# Reshaping a nanobody against a BIG2 domain-containing protein

Our target was a BIG2 domain-containing protein, possibly just one domain of it: MFTGSYGKLETNTATVTVNEKTVEVESVELDTITAEVKIGETIDLKATVKPDGATDKKLTWKSSDTELATVTQTGKVKGVSEGEVKITATSSNGKSAEATVTVSKPDTE

We began with this nanobody: QVQLVESGGGLVQVGGSLRLSCVVSGSISSLEDIGWYRQAPGKRREMVADIRYNDRTYYAGSVKGRFTISRDNAKKTSYLQMNNVKPEDTGVYYCRLFSDDDYWGQGTQVTVSS

Predicted starting complex, target first:
Amino acid sequence: MFTGSYGKLETNTATVTVNEKTVEVESVELDTITAEVKIGETIDLKATVKPDGATDKKLTWKSSDTELATVTQTGKVKGVSEGEVKITATSSNGKSAEATVTVSKPDTE
Amino acid sequence: QVQLVESGGGLVQVGGSLRLSCVVSGSISSLEDIGWYRQAPGKRREMVADIRYNDRTYYAGSVKGRFTISRDNAKKTSYLQMNNVKPEDTGVYYCRLFSDDDYWGQGTQVTVSS
């Protein structure tokens, strides 16, 4: 009869680190793919992250040319100079959506 | 957090001059895009002047040649020099900082009298 020492037979309080409830972002959507803004004025681009239950819904916003338009990290776009520019919202796992924004002159000059 | 406080508003005679100041406080290291807007009673708020991080300036056609925007990043202050003022320049003047978010001041009244 073989009897061995079981170094794991004491009353083990196993600490299991199992907090892996991560719901990945599957897509990012913008309320429009084209928009217009006048110089000095602001528009809001509204982004939706899917699924609604995604763990990290934070978005980073970029302008393709900050000399034409700038964007806040809340999706507000300010027109700077006439032209076309791309505004992109990107999730932490790299899902993105993009709008083409046309910047035009003020109405009353 | 970030606060914008305008000062220097008041009563000014037609053809006169006035200088507005906007002091920015809070967690801002520099004034990136800062500008001045105005709102007359019953009208929409309109851009008056803007100065970019690279010191490029933009003016509304109605103020070009009369108003000058500047900033002093060391003092976190923007200035609007208003020269040769006209009755249509009457309104509440707001400064705006467009950075990580869109910040507005509370406004200062400018009244042009004849």
């Amino acid at each position: 009869m073989f009897t061995g020492s079981y170094g794991k037979l004491e009353t083990n309080t196993a600490t299991v680190t199992v907090n892996e409830k991560t719901v990945e972002v599957e897509s990012v959507e913008l309320d429009t793919i084209t928009a217009e803004v006048k110089i000095g004025e602001t528009i809001d681009l509204k982004a939706t992250v899917k699924p609604d239950g995604a763990t990290d819904k934070k978005l980073t916003w970029k302008s393709s040319d900050t000399e034409l338009a700038t964007v806040t990290q809340t999706g507000k776009v300010k027109g700077v100079s006439e032209g076309e520019v791309k505004i992109t919202a990107t999730s932490s796992n790299g899902k993105s959506a993009e709008a083409t924004v046309t910047v035009s002159k003020p109405d009353t000059e | 957090q970030v606060q914008l406080v305008e000062s220097g508003g008041g009563l000014v005679q037609v053809g006169g001059s006035l200088r507005l100041s906007c002091v920015v406080s809070g967690s801002i290291s520099s004034l990136e895009d800062i500008g001045w807007y105005r709102q007359a009673p019953g009208k929409r708020r309109e851009m008056v002047a803007d100065i970019r991080y690279n010191d490029r300036t933009y003016y509304a056609g109605s103020v070009k040649g009369r108003f000058t925007i500047s900033r002093d990043n060391a003092k976190k202050t923007s200035y609007l020099q208003m020269n040769n003022v006209k009755p249509e320049d009457t309104g509440v003047y707001y400064c705006r900082l467009f950075s990580d978010d869109d910040y507005w001041g509370q406004g200062t009244q400018v009244t042009v009298s004849s």

The site we'll consider spans target strands around Thr42 and Thr70 to Gly79, with neighboring loops carrying Thr66, Glu67 and Val80. Numbering is sequential along each chain, not by an antibody scheme. Every structure and outcome here came from computation, not from experiment.

## F98Y

The starting nanobody had no reliable pose, so its CDR3 residue Phe98 had no known partners. Adding a hydroxyl gave a variant that scored below the start. It too lacked a pose, leaving no contacts to explain why.

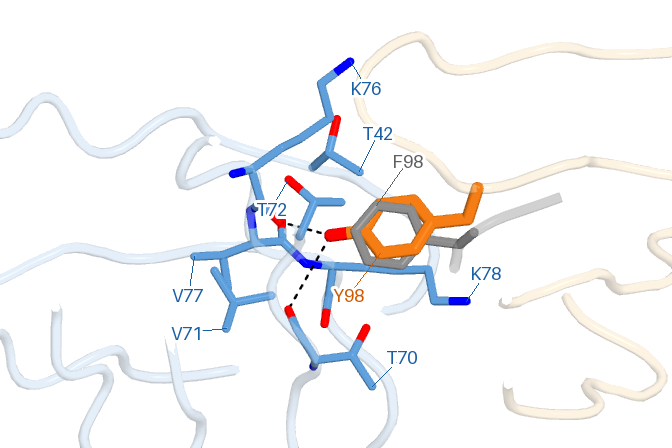
F98Y near target Thr72, Lys76 and Lys78, with the old side chain gray, the new one orange and target residues blue. Only one of the repeated predictions is pictured each time, with dashes for its possible hydrogen bonds; the description keeps to bonds found in a majority of the models.

## D33T

Next, CDR1's Asp33, also without defined partners, became neutral threonine. This variant scored below the start and found no settled position.

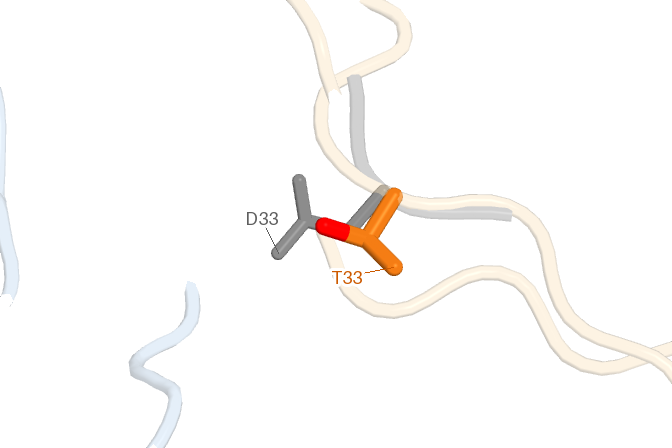
D33T, with the old binder laid onto the new pose and no target residue close enough to draw.

## Y58N

In CDR2, the equally unplaced Tyr58 traded its ring for an amide. The result was expected to be a weaker binder, again without a trustworthy pose.

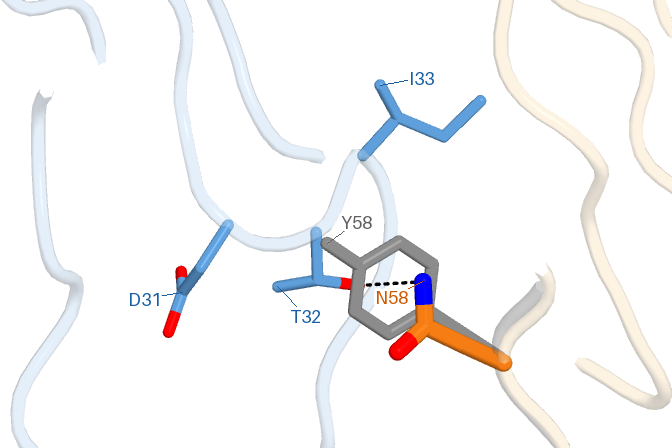
Y58N near target Asp31, Thr32 and Ile33, with the old binder laid onto the new pose.

## Y58S

What about serine there? It also scored below the start, with the pose unresolved. Perhaps small polar groups could not replace the aromatic surface.

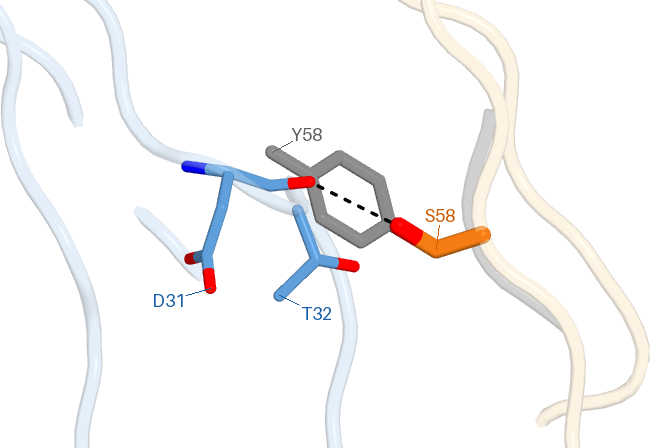
Y58S near target Asp31 and Thr32, with the old binder laid onto the new pose.

## D102E

Asp102 in CDR3, with no assignable contacts, was lengthened by one carbon. The variant scored far above the start and became the best design so far. A credible pose emerged, with Glu102 hydrogen-bonding to and resting against target Thr42. The extra reach may have helped in this setting.

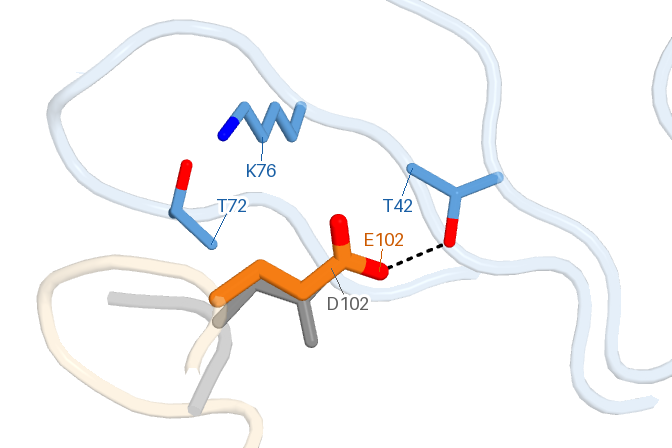
D102E beside target Thr42, Thr72 and Lys76.

## N54D + R56K + S99T

Now we had contacts to follow. The nanobody's Asn54 grazed target Glu67, Arg56 formed a salt bridge with that glutamate, and Ser99 brushed target Thr72. Substituting all three scored far below the best design so far, and the pose dissolved. Asp54 may have been repelled by Glu67, though this variant could not separate the causes.

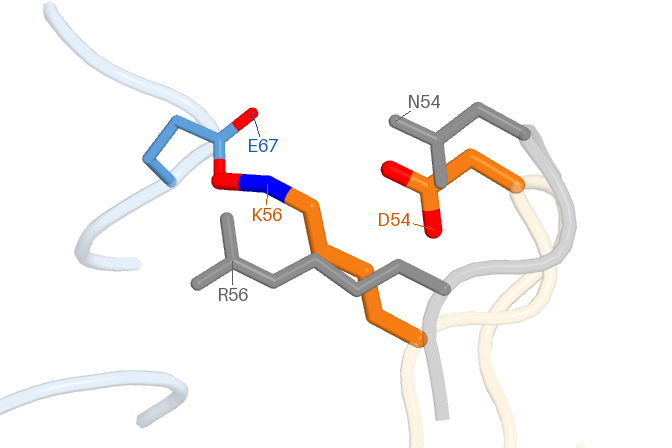
R56K and N54D beside target Glu67.

## D33E

The nanobody's Asp33 formed a salt bridge with target Lys78. With glutamate there, we got a far weaker predicted binder and no dependable pose. The charge was unchanged, so the longer side chain probably fitted poorly.

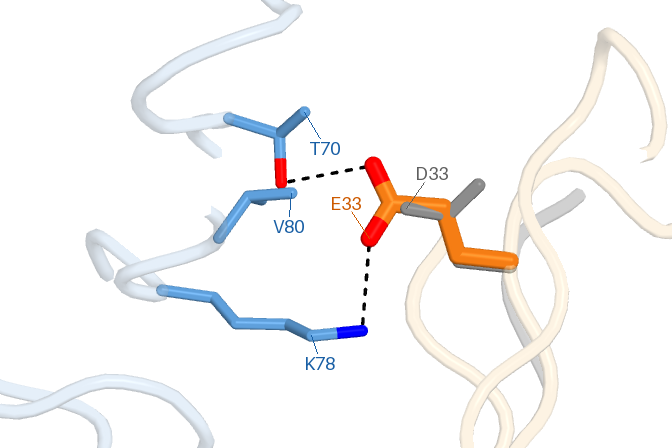
D33E beside target Thr70, Lys78 and Val80.

## R52N

Arg52 in CDR2 hydrogen-bonded to the target's Thr66 backbone, paired with Glu67 and lay against Val80, while sitting near the like-charged Lys78. Asparagine alone scored far below the best design so far. No convincing pose remained, suggesting that this version of the loop relied on arginine's contacts.

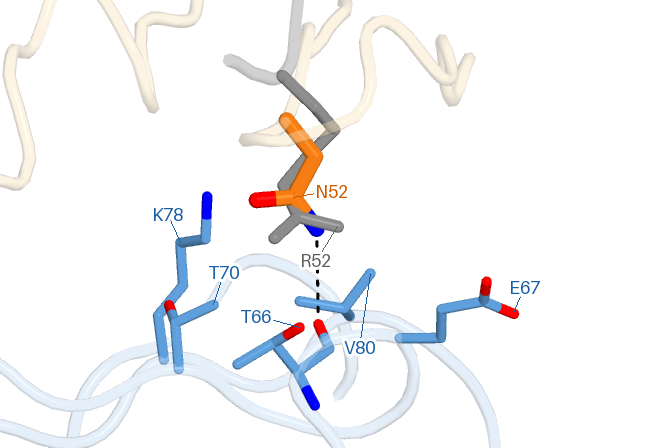
R52N among target Thr66, Glu67, Thr70, Lys78 and Val80.

## Y53H + R96V + E102Q

The nanobody's Tyr53 skimmed target Thr66 and Glu67, and Glu102 held target Thr42. Its Arg96 hydrogen-bonded to the target's Thr42 and Gly40 backbone, and leaned on Lys78 despite their shared charge. The triple substitution scored below the best design so far. His53 and Val96 made no lasting contact, while Gln102 settled against target Lys76. Losing those hydrogen bonds plausibly hurt, but no single substitution could be blamed.

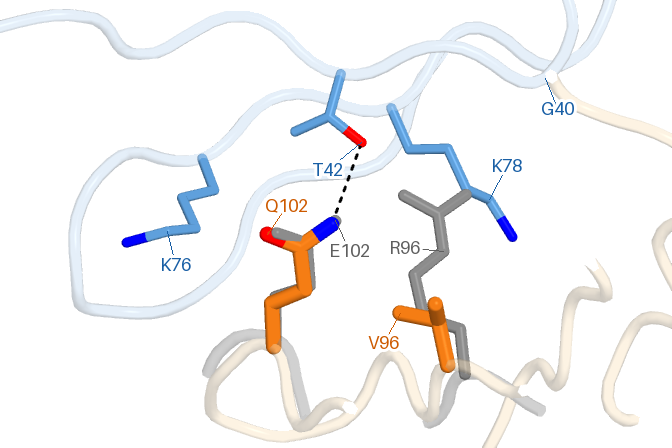
E102Q and R96V near target Gly40, Thr42, Lys76 and Lys78.

## F98P + S99D

The nanobody's Phe98 lay across target Thr70 to Thr72 and Lys76 to Lys78, while Ser99 only brushed Thr72. Proline and aspartate together were expected to make a far weaker binder. The pose was lost, perhaps because proline removed the ring and constrained the loop, although aspartate may have contributed.

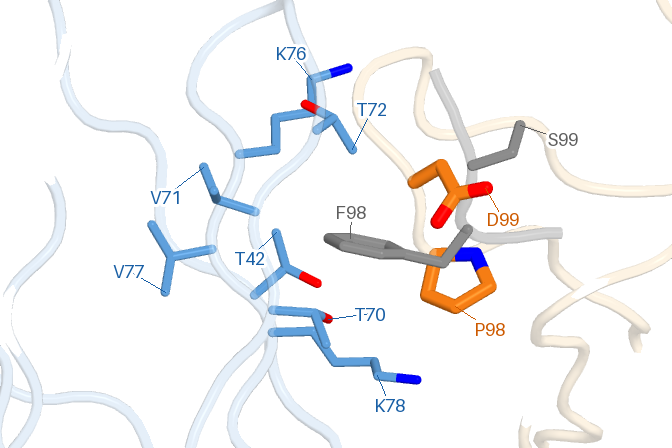
F98P and S99D near target Thr72, Lys76 and Lys78, with the variant laid onto the earlier design's pose.

## R52Y + Y58F + F98W

This variant altered Arg52, with its bonds to target Thr66 and Glu67; Tyr58, which rested on target Val80; and Phe98, spread over the target's strands. It scored far below the best design so far and had no reliable pose. Crowding by the new rings or loss of the salt bridge could have been responsible.

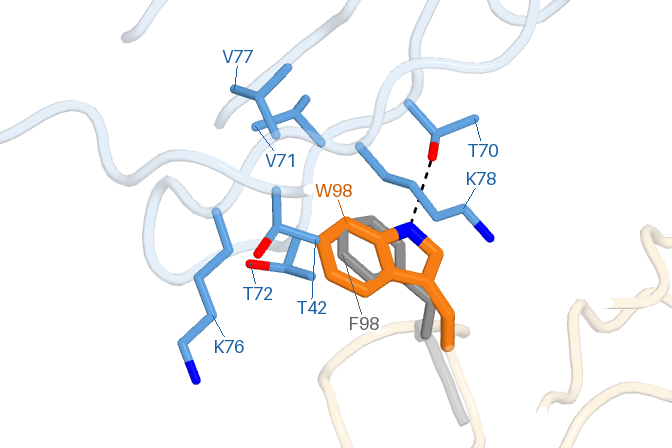
F98W beside target Thr42, Thr70 to Thr72 and Lys76 to Lys78.

## R52N + R56K + S99T

The nanobody's Arg52 and Arg56 both paired with target Glu67, and Ser99 lightly met target Thr72. Replacing them together scored above the best design so far, and this variant took its place.

Asn52 hydrogen-bonded to both the backbone and side chain of target Thr66 and nestled against Thr70. Lys56 kept a salt bridge to target Glu67, and Thr99 grazed target Thr72 and Lys76. Elsewhere, Asp33 and Asp100 gained hydrogen bonds to target Thr70 and Thr72, respectively, and Tyr53 settled onto target Thr66. Arg96 left target Lys78, and Phe98 left target Thr70.

Notice that each substitution had already appeared in a far lower-scoring variant. Together, they apparently let the loops reseat against the target's threonines.

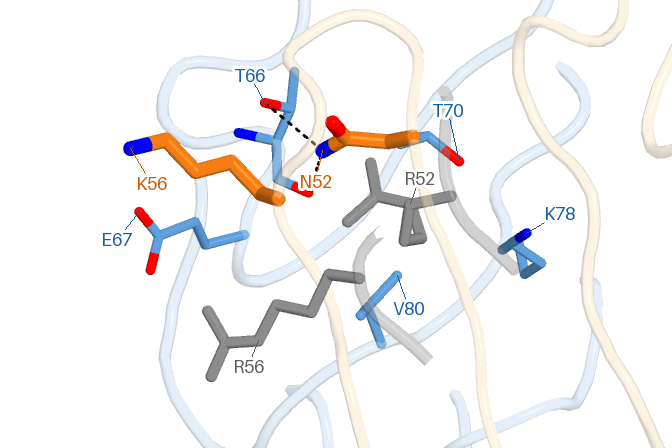
R52N and R56K among target Thr66, Glu67, Thr70, Lys78 and Val80.

## N52F + Y53M + N54R

The nanobody's Asn52, Tyr53 and Asn54 now all met target Thr66, through hydrogen bonds, packing and a glancing touch, respectively. Phenylalanine, methionine and arginine there gave a far weaker predicted binder with no settled pose. Phenylalanine could not supply asparagine's side-chain hydrogen bonds, one possible cause among several.

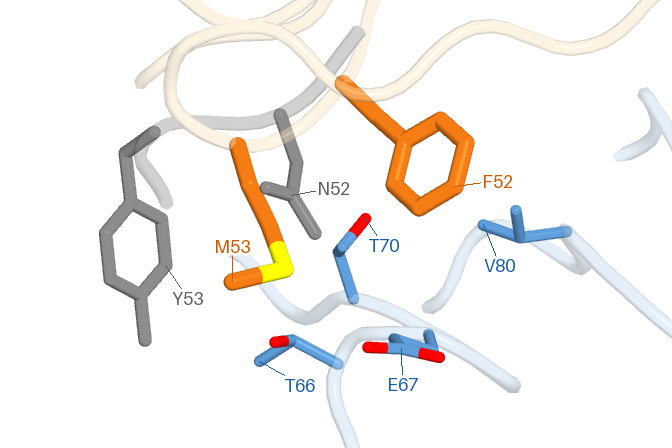
N52F and Y53M near target Thr66, Glu67, Thr70 and Val80.

## N54D

Here Asn54, which just reached target Thr66, became aspartate on its own. The variant scored far below the best design so far, and the pose vanished. So faint a contact hardly explained that; a charge held close to the backbone may have disturbed the loop.

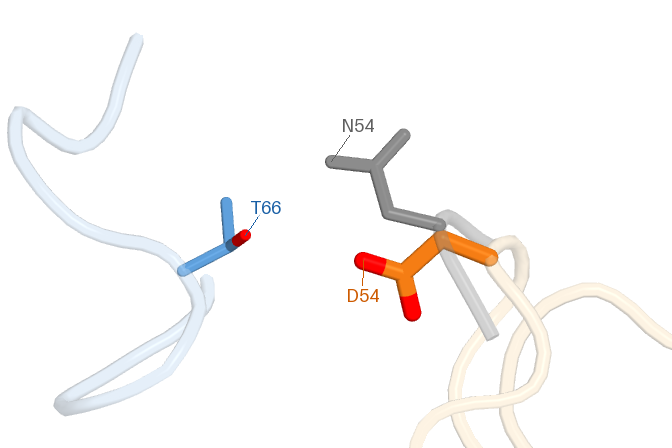
N54D beside target Thr66.

## E32D + N54E

Glu32 in CDR1, which had no persistent target contact, was shortened, while Asn54, at the edge of target Thr66, became glutamate. The pair was expected to make a stronger binder and was carried forward.

Asp32 stayed clear of the target. Glu54 hydrogen-bonded to and pressed against target Thr66, although Lys56 lost its salt bridge to target Glu67. Negative charge was therefore tolerable at position 54, perhaps given enough reach, but we could not divide the credit between the substitutions.

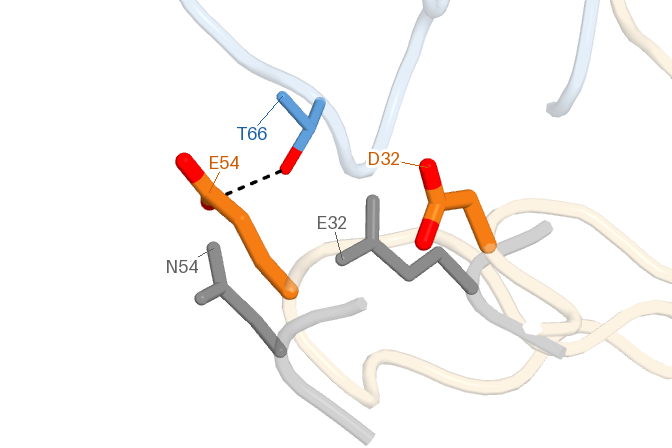
N54E and E32D, with target Thr66.

## E102D

By now Glu102 had no stable target contact. Restoring aspartate scored above the best design so far and was kept. Asp102 only grazed target Thr42, but Tyr53 gained a hydrogen bond to the target's Val71 backbone, while framework Tyr37 lost one to the target's Gly40 backbone. The effect was probably indirect, with the preferred length depending on the surrounding loops.

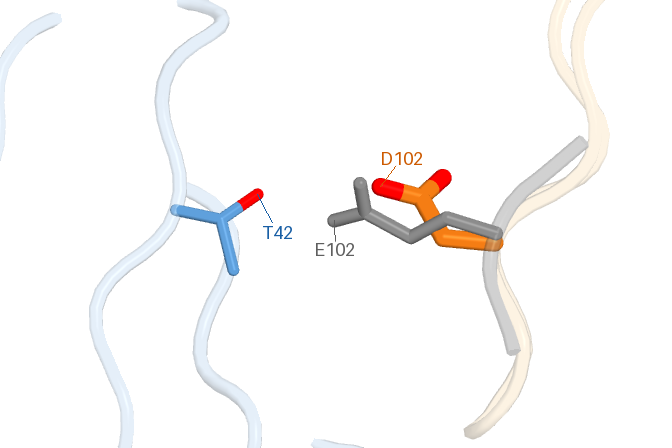
E102D beside target Thr42.

## What this target wants

The best design overall carried E32D + R52N + N54E + R56K + S99T and scored far above the start, with a confidently predicted interface: QVQLVESGGGLVQVGGSLRLSCVVSGSISSLDDIGWYRQAPGKRREMVADINYEDKTYYAGSVKGRFTISRDNAKKTSYLQMNNVKPEDTGVYYCRLFTDDDYWGQGTQVTVSS

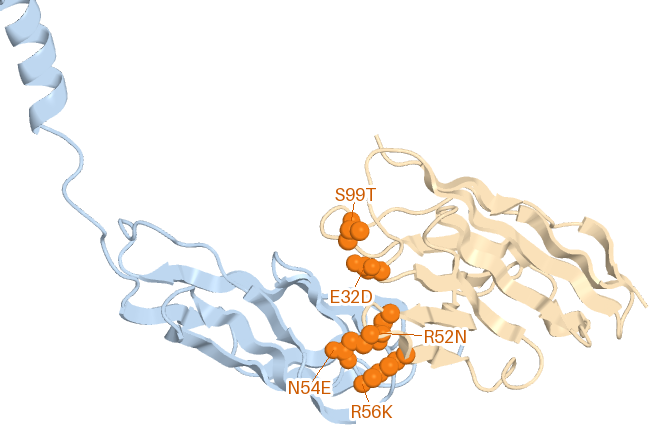
The final complex, with the target pale blue, the binder pale orange and side chains that differ from the start as orange spheres.

The predictions favored hydrogen-bonding partners for the target's threonines: the nanobody's Asn52 and Glu54 at Thr66, Asp33 at Thr70, Asp100 at Thr72 and Thr74, and Arg96 at Thr42. They also favored short acids beside target Lys78, supplied by Asp33 and, though never varied, Asp50.

Aromatic rings provided much of the packing, with Phe98 across the target's strands, Tyr53 on target Thr66 and Thr70, and Tyr58 on target Ile39 and Val80. Framework Tyr37, Arg44 and Met47 added untested contacts. A salt bridge to target Glu67 appeared dispensable.

The models argued against aspartate at nanobody position 54, glutamate or threonine at 33, small polar residues at 58, and replacing Phe98. Rings at 52 also fared poorly, though only in combinations. Above all, positions 52 and 102 suggested judging each side chain together with its neighbors.